The target is an acetolactate synthase sequence from Edaphobacter, possibly a single domain of the protein. The binder is a nanobody, numbered sequentially along its chain rather than by an antibody scheme.

Target sequence: MVWTYRITAVARPRLVMRLAQVYDQHLLEIDRMSIVRERDVTAVRIEVQCDEYLAHRIHAKLYRLTDIAHVELSNAQEGIVSEGDIPSPNAPSQFDPMTPQP

Starting nanobody: EVQLVESGGGLVQPGGSLRLSCAASGGITSSSSLGWFRQAPGKEREFVAAIKLATGNAAYADSVKGRFTISADNSKNTAYLQMNSLKPEDTAVYYCAKIGFDFNYDWGQGTLVTVSS

A model of the two together, with the target as the first chain:
């Protein structure tokens, strides 16, 4: 099962290496990693394949790191939709990373 | 949609203390993170502190570590920034944020903190 970690961290030397080491210590290969640094904050996105139990263990470990300001774990399975039947009314209001403000 | 309202800013002498509050409404869950950024005149906005609501674990910028403490009251969806040992270089507009992905944060309007003799 594919898991995506979205990490917001304080920019620190060796941050990327320390993040990668977490996955390496669990014998996981990182399938995808992207890094964007803005000012003193770094956004890191990581994709791995593992079972749900291990995914949550890693998430909990990342959550405890002092340089991590925010971590979200999601299942990549969510994006599969049937063609032709997705009305795109208003997006579901639950999670909206860029809500146009009034 | 989340709304964030800061309060507690003001004028204080060096060495003094202030406590900022950020009341959040809508769009906040136990998996959310709230934080504080600040922007001094002529400078870029910089990270100050963040708290992960699920565990209460906090992250701090080096410049404030040991002097500022972030905390949260999940029953009120409110984050607090206790600022001690204030210095003139802490003078800034302080913004509360719901910390999101890829720098897509929700921001409050800001509260001014002035540290001056």
């Amino acid at each position: 099962m594919v898991w995506t970690y979205r990490i917001t961290a304080v920019a620190r030397p060796r941050l990327v290496m320390r993040l990668a080491q977490v996955y390496d210590q669990h014998l996981l290969e990182i399938d995808r990693m992207s890094i964007v640094r803005e000012r003193d904050v770094t956004a890191v996105r990581i994709e791995v394949q593992c079972d749900e139990y291990l995914a949550h263990r890693i998430h909990a470990k990342l959550y405890r790191l002092t340089d991590i300001a925010h971590v979200e774990l999601s299942n990549a399975q969510e994006g599969i939709v049937s063609e032709g039947d997705i009305p795109s009314p208003n997006a579901p209001s639950q999670f909206d990373p860029m809500t146009p403000q009034p | 949609e989340v709304q964030l309202v800061e309060s507690g800013g003001g004028l204080v002498q060096p060495g003094g203390s202030l406590r900022l509050s950020c009341a959040a409404s809508g769009g906040i869950t136990s998996s959310s993170s709230l934080g504080w950024f600040r922007q001094a005149p002529g400078k870029e906005r910089e990270f100050v502190a963040a708290i992960k609501l699920a565990t209460g674990n906090a992250a701090y910028a080096d410049s404030v570590k040991g002097r500022f403490t972030i905390s949260a009251d999940n029953s009120k969806n409110t984050a607090y920034l206790q600022m001690n040992s204030l210095k003139p270089e802490d003078t800034a507009v302080y913004y509360c944020a719901k910390i999101g992905f890829d720098f897509n944060y929700d921001w409050g309007q800001g509260t001014l903190v002035t540290v001056s003799s």

The target's site spans strands carrying Thr8, Val10, Val36, Val41, Ala43, Ala69 and His70, a helix bearing Tyr63 and Arg64, and loops that include Arg12, Arg39, Thr66 and Asp67. All structures and binding outcomes here are computed, not measured. Each candidate makes one or more swaps in the current lead, which at first is the starting nanobody.

What does Ser31→Glu, in CDR1, do to affinity for the target?

Result: It leaves predicted affinity about unchanged. Both side chains only graze the target's Tyr63 and His70, so the new charge finds no partner. A backbone hydrogen bond appears between binder Arg45 and target Arg39, without evident benefit.

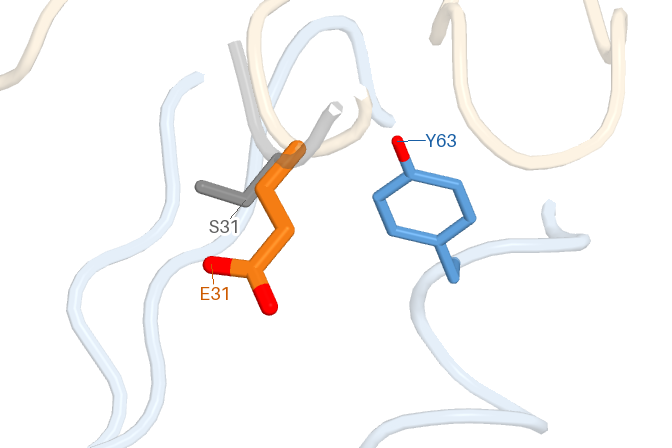
Ser31→Glu beside Tyr63, with the old side chain in gray, the new one in orange and the target in blue. Only one of the repeated predictions is pictured each time, with dashes for its possible hydrogen bonds; the text follows the consensus of the predictions, so the two can differ.

Were the binder to carry Asn57→Ile, in CDR2, how would it fare against the current lead?

Result: Likely better, and this candidate becomes the lead. Asn57 hydrogen-bonds to the backbone of target Tyr63, whereas Ile57 lies against Arg64 and Thr66. Those polar residues also offer carbon surfaces, and covering them may be worth more than a hydrogen bond that competes with water.

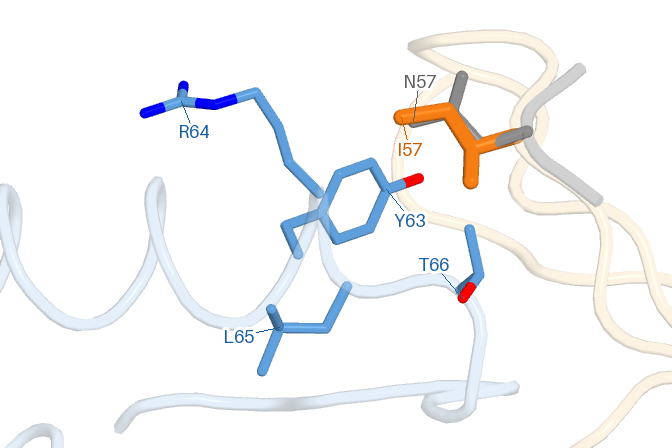
Asn57→Ile with target Tyr63, Arg64, Leu65 and Thr66.

Does Ser33→Arg, in CDR1, leave the target bound more firmly?

Result: No, far less firmly by prediction. Ser33 nestles against target His70 and hydrogen-bonds to both it and the Ala69 backbone. With arginine, no reliable binding arrangement emerges. A long, charged side chain probably cannot fit where serine sits so closely.

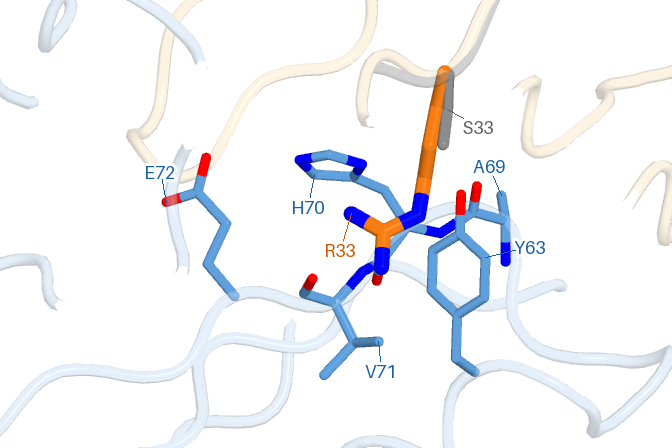
Ser33→Arg laid onto the earlier pose, with target Tyr63, Ala69, His70 and Glu72.

What does Tyr105→Thr, in CDR3, do to affinity?

Result: It lowers predicted affinity. Tyrosine only brushes target Thr8 and Val41, and threonine makes no lasting contact. Binder Phe103 also loses its hold on target Val36, so the tyrosine may help by supporting the CDR3 loop.

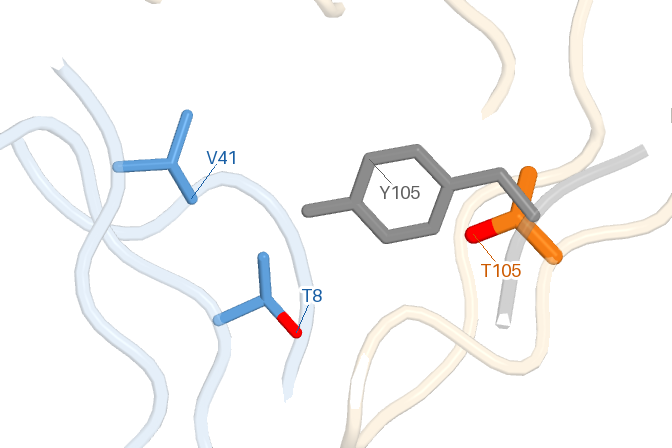
Tyr105→Thr with target Thr8 and Val41.

How would a binder carrying Thr29→Val, in CDR1, fare?

Result: Likely on par with the lead. The side chains are similar in shape, and neither engages the target consistently.

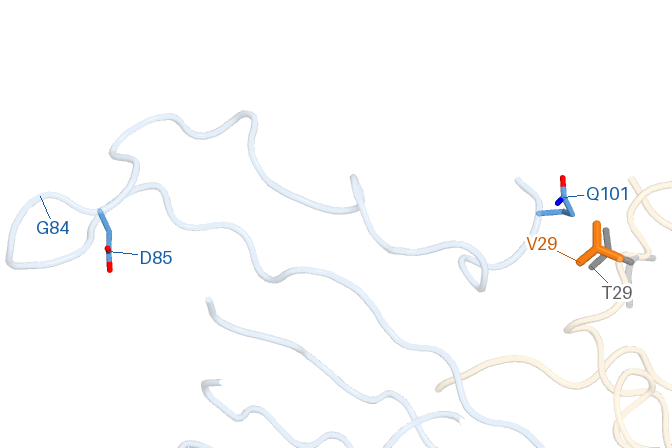
Thr29→Val with target Gly84, Asp85 and Gln101.

Is the target held more firmly with Ala59→Val, in CDR2?

Result: Yes, more firmly in the model, and the swap is carried forward. Alanine scarcely reaches target Val10, Thr66 and Asp67, while valine packs against all three, plausibly filling a gap with its two extra carbons. Binder Ile57 gives up Thr66, and binder Glu44 settles against target Arg39.

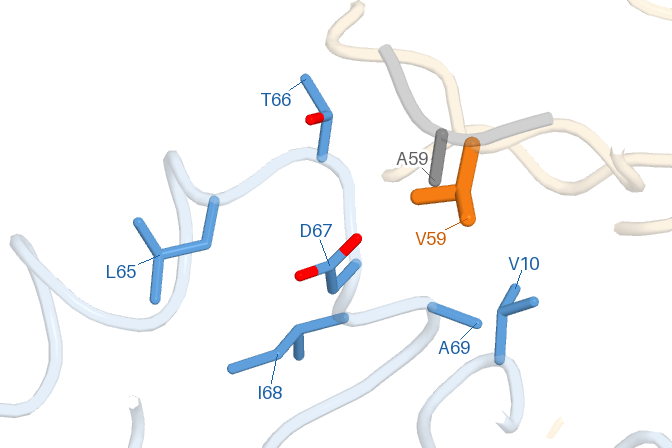
Ala59→Val with target Val10, Thr66, Asp67 and their neighbors.

What do Lys52→Arg and Val59→Ala in CDR2, together with Tyr105→His in CDR3, do to affinity?

Result: They lower predicted affinity sharply. Arginine keeps lysine's hydrogen bonds to the target backbone at Tyr63, Leu65 and Ile68. Ala59 retains Asp67 but loses Val10 and Thr66, and His105 merely skims Thr8. Undoing the valine probably contributes, but the contacts do not fully explain so large a drop, and no single swap can be blamed.

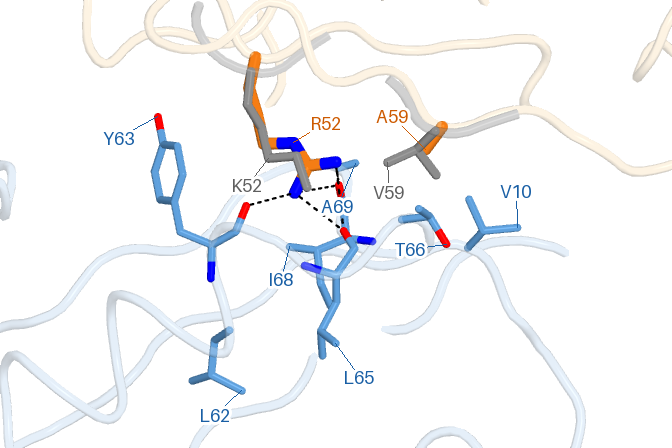
Lys52→Arg and Val59→Ala with target Val10, Tyr63, Leu65, Thr66, Ile68 and Ala69.

Were the binder to carry Ser31→Leu, how would it compare?

Result: Likely level with the lead. Leucine stays at the fringe of target Tyr63 and His70, as serine and glutamate do. This position seems too peripheral for its chemistry to matter much.

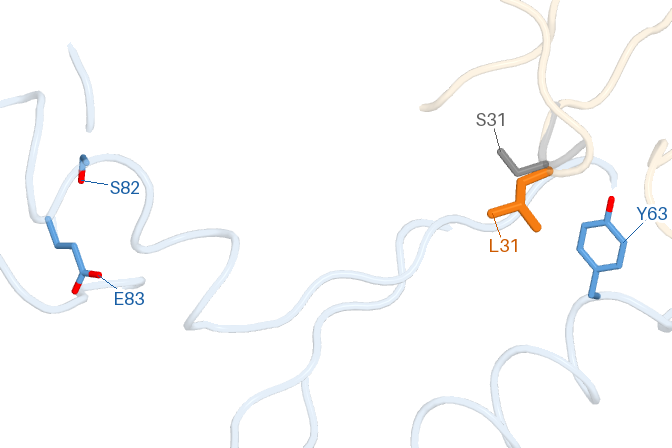
Ser31→Leu with target Tyr63, Ser82 and Glu83.

Does Ile57→Pro tighten the hold on the target?

Result: No, the predicted hold is about as firm, and isoleucine stays. Proline's compact, nonpolar ring keeps target Arg64 and adds Thr66. Meanwhile binder Lys52 stops packing against target Ile68, and binder Thr55 leaves target Tyr63, so gains and losses may cancel.

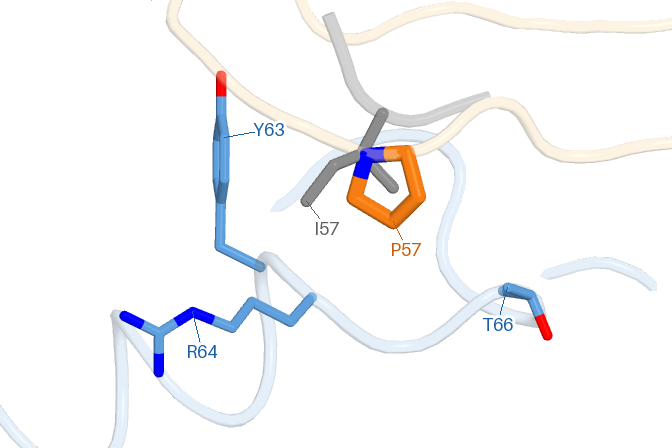
Ile57→Pro, with the old binder laid onto the new pose, beside target Tyr63, Arg64 and Thr66.

What does Thr55→Val, in CDR2, do to affinity?

Result: It leaves computed affinity much the same. Both residues rest on target Tyr63, which suggests that the threonine hydroxyl is dispensable.

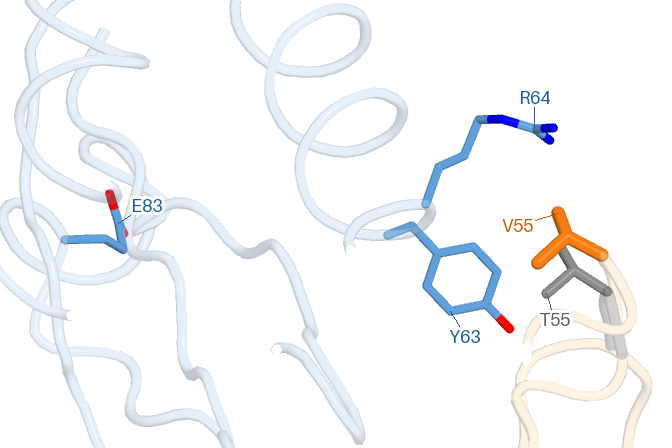
Thr55→Val with target Tyr63, Arg64 and Glu83.

How would the binder fare with Gly100→Gln, in CDR3?

Result: Likely on par with the lead. The hydrogen bond to target Thr8 comes from the binder's backbone and survives the added side chain. Binder Ile99 trades target His70 for Ala69, and binder Phe101 picks up Ile7 and Ala43, for no net gain.

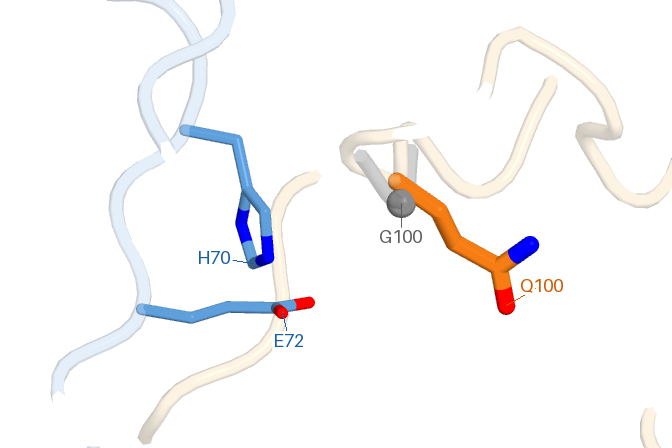
Gly100→Gln with target His70 and Glu72.

Does Ile99→Tyr, in CDR3, leave the target bound more firmly?

Result: No, about as firmly by prediction. The ring keeps target Thr8 and His70 and adds Ala69, but the pose shifts. Among other changes, binder Glu46 gains a salt bridge to target Arg39, while binder Gly100 loses its hydrogen bond to Thr8. The extra bulk appears to rearrange the interface without improving it.

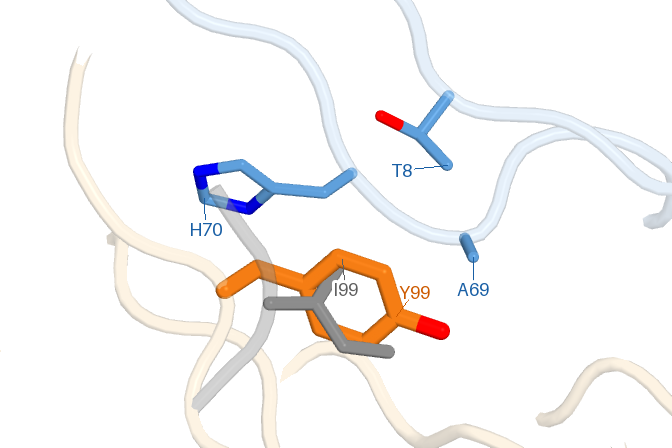
Ile99→Tyr, with the old binder laid onto the new pose, beside target Thr8, Ala69 and His70.

What does Ile57→Trp do to affinity?

Result: It lowers predicted affinity. Tryptophan still leans on target Arg64, and binder Val59 even gains target Ala69, so the contacts do not explain the loss. The large ring may suit this spot less well than compact isoleucine or proline.

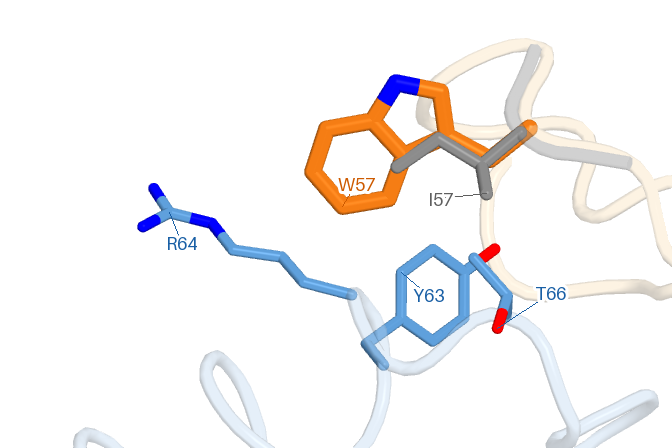
Ile57→Trp with target Tyr63, Arg64 and Thr66.

Were the binder to carry Ser33→Asn, Ile57→Lys and the CDR3 swap Phe103→Asp, how would it fare?

Result: Likely worse than the lead. Asn33 keeps hydrogen bonds to target Ala69 and His70 and adds one to Tyr63. Lys57, however, hardly reaches target Arg64, whose charge it shares. Asp103 abandons the largely nonpolar patch of target Val36, Glu38, Val41 and Ala43 that phenylalanine covers. Lost packing is a plausible cause, though the swaps cannot be judged separately.

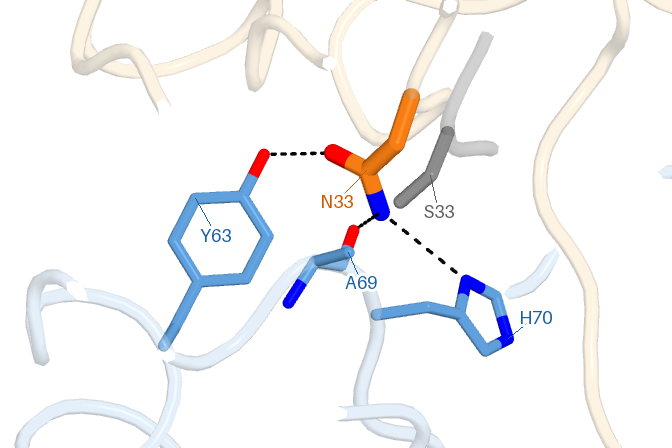
Ser33→Asn with target Tyr63, Ala69 and His70.

On the current lead, does Thr29→Val make for a firmer hold?

Result: No, predicted binding is essentially unchanged, just as before Val59 was adopted. Neither residue at position 29 keeps in touch with the target.

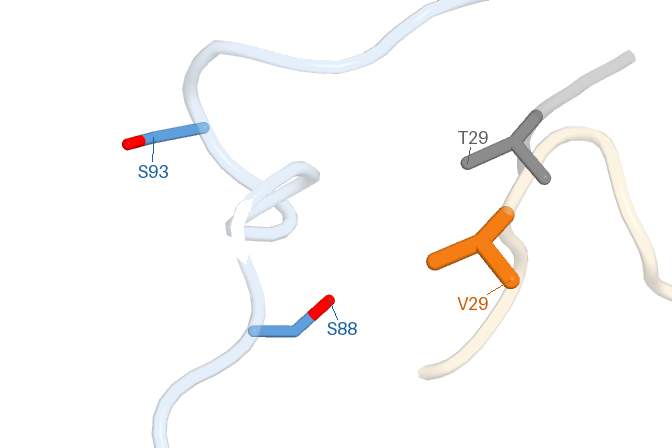
Thr29→Val with target Ser88 and Ser93.

What does Ile57→Asn do to affinity?

Result: It lowers predicted affinity. The restored asparagine only brushes target Tyr63 and Arg64, giving up isoleucine's packing without recovering its original hydrogen bond. This supports a preference for a compact, nonpolar side chain here.

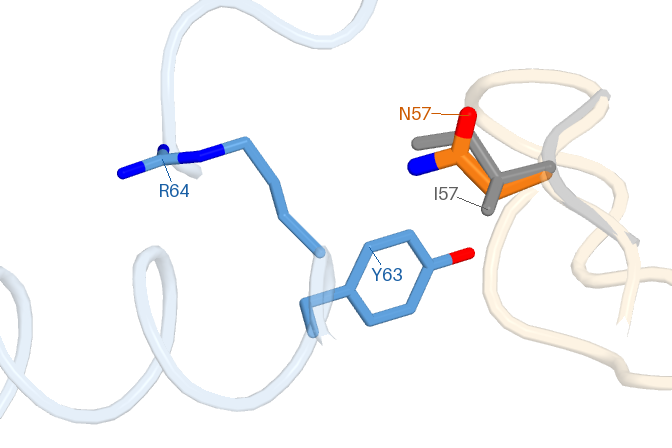
Ile57→Asn, with the old binder laid onto the new pose, beside target Tyr63 and Arg64.

How would the binder fare with Ala54→Leu and Thr55→Asn in CDR2, plus Asp102→Asn in CDR3?

Result: Likely better, and all three swaps enter the lead. Leu54 and Asn55 both stay against target Tyr63, with leucine offering the ring more nonpolar surface than alanine. Asn102 gives up aspartate's salt bridge to target Arg45 and only lightly meets Thr8, Val36, Ala43 and Asn90. Next door, binder Phe101 gains target Ile7, Ala43 and Val44. Better packing may outweigh the lost charge pair, but no swap can be credited alone.

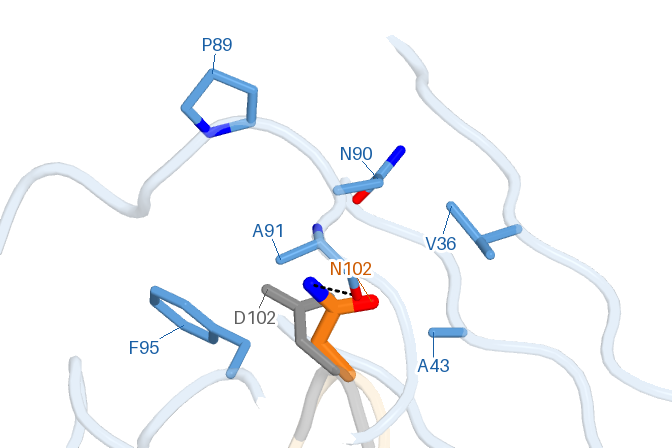
Asp102→Asn, with the old binder laid onto the new pose, beside target Val36, Ala43, Asn90 and Phe95.

This candidate is the best overall, carrying Ala54→Leu, Thr55→Asn, Asn57→Ile, Ala59→Val and Asp102→Asn. It is predicted to bind far better than the starting nanobody, and its interface is modelled with confidence.

Final nanobody: EVQLVESGGGLVQPGGSLRLSCAASGGITSSSSLGWFRQAPGKEREFVAAIKLLNGIAVYADSVKGRFTISADNSKNTAYLQMNSLKPEDTAVYYCAKIGFNFNYDWGQGTLVTVSS

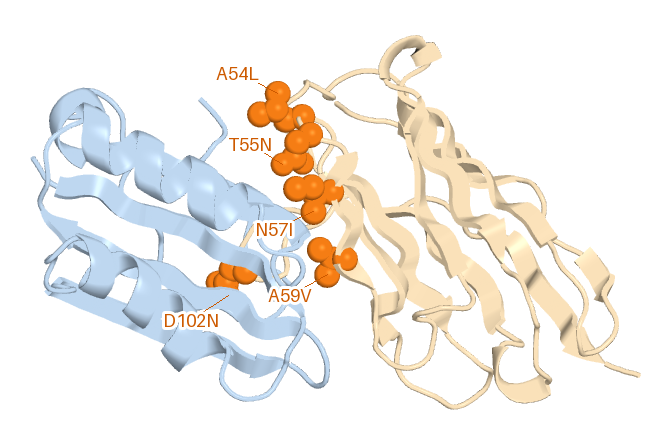
The final complex, with the target in pale blue, the binder in pale orange and the side chains that differ from the start as orange spheres.

For this target, the predictions favor close packing around a set of backbone hydrogen bonds. In CDR2, they favor a compact, nonpolar residue at 57 against target Arg64, and valine at 59 against Val10, Thr66 and Asp67. Binder Lys52 bonds to the target backbone at Tyr63, Leu65 and Ile68, while Leu54 and Asn55 cover the Tyr63 side chain. In CDR1, small, polar Ser33 suits target Ala69 and His70.

In CDR3, the best design lays Ile99 on target Thr8 and His70, and Phe101 and Phe103 across the strands. Tyr105 is worth keeping despite its slight contact, whereas a charge at 102 appears optional. The framework contributes Phe47 against target Val10 and Val41, with salt bridges from Glu44 to target Arg39 and from Asp62 to target Arg12, though none of these is tested by a swap.

The predictions argue against arginine at 33, tryptophan or asparagine at 57, and threonine at 105. Charges at 57 and 103 are suspect, although they appear only in combination. The swaps tried at 29 and 31 offer little either way.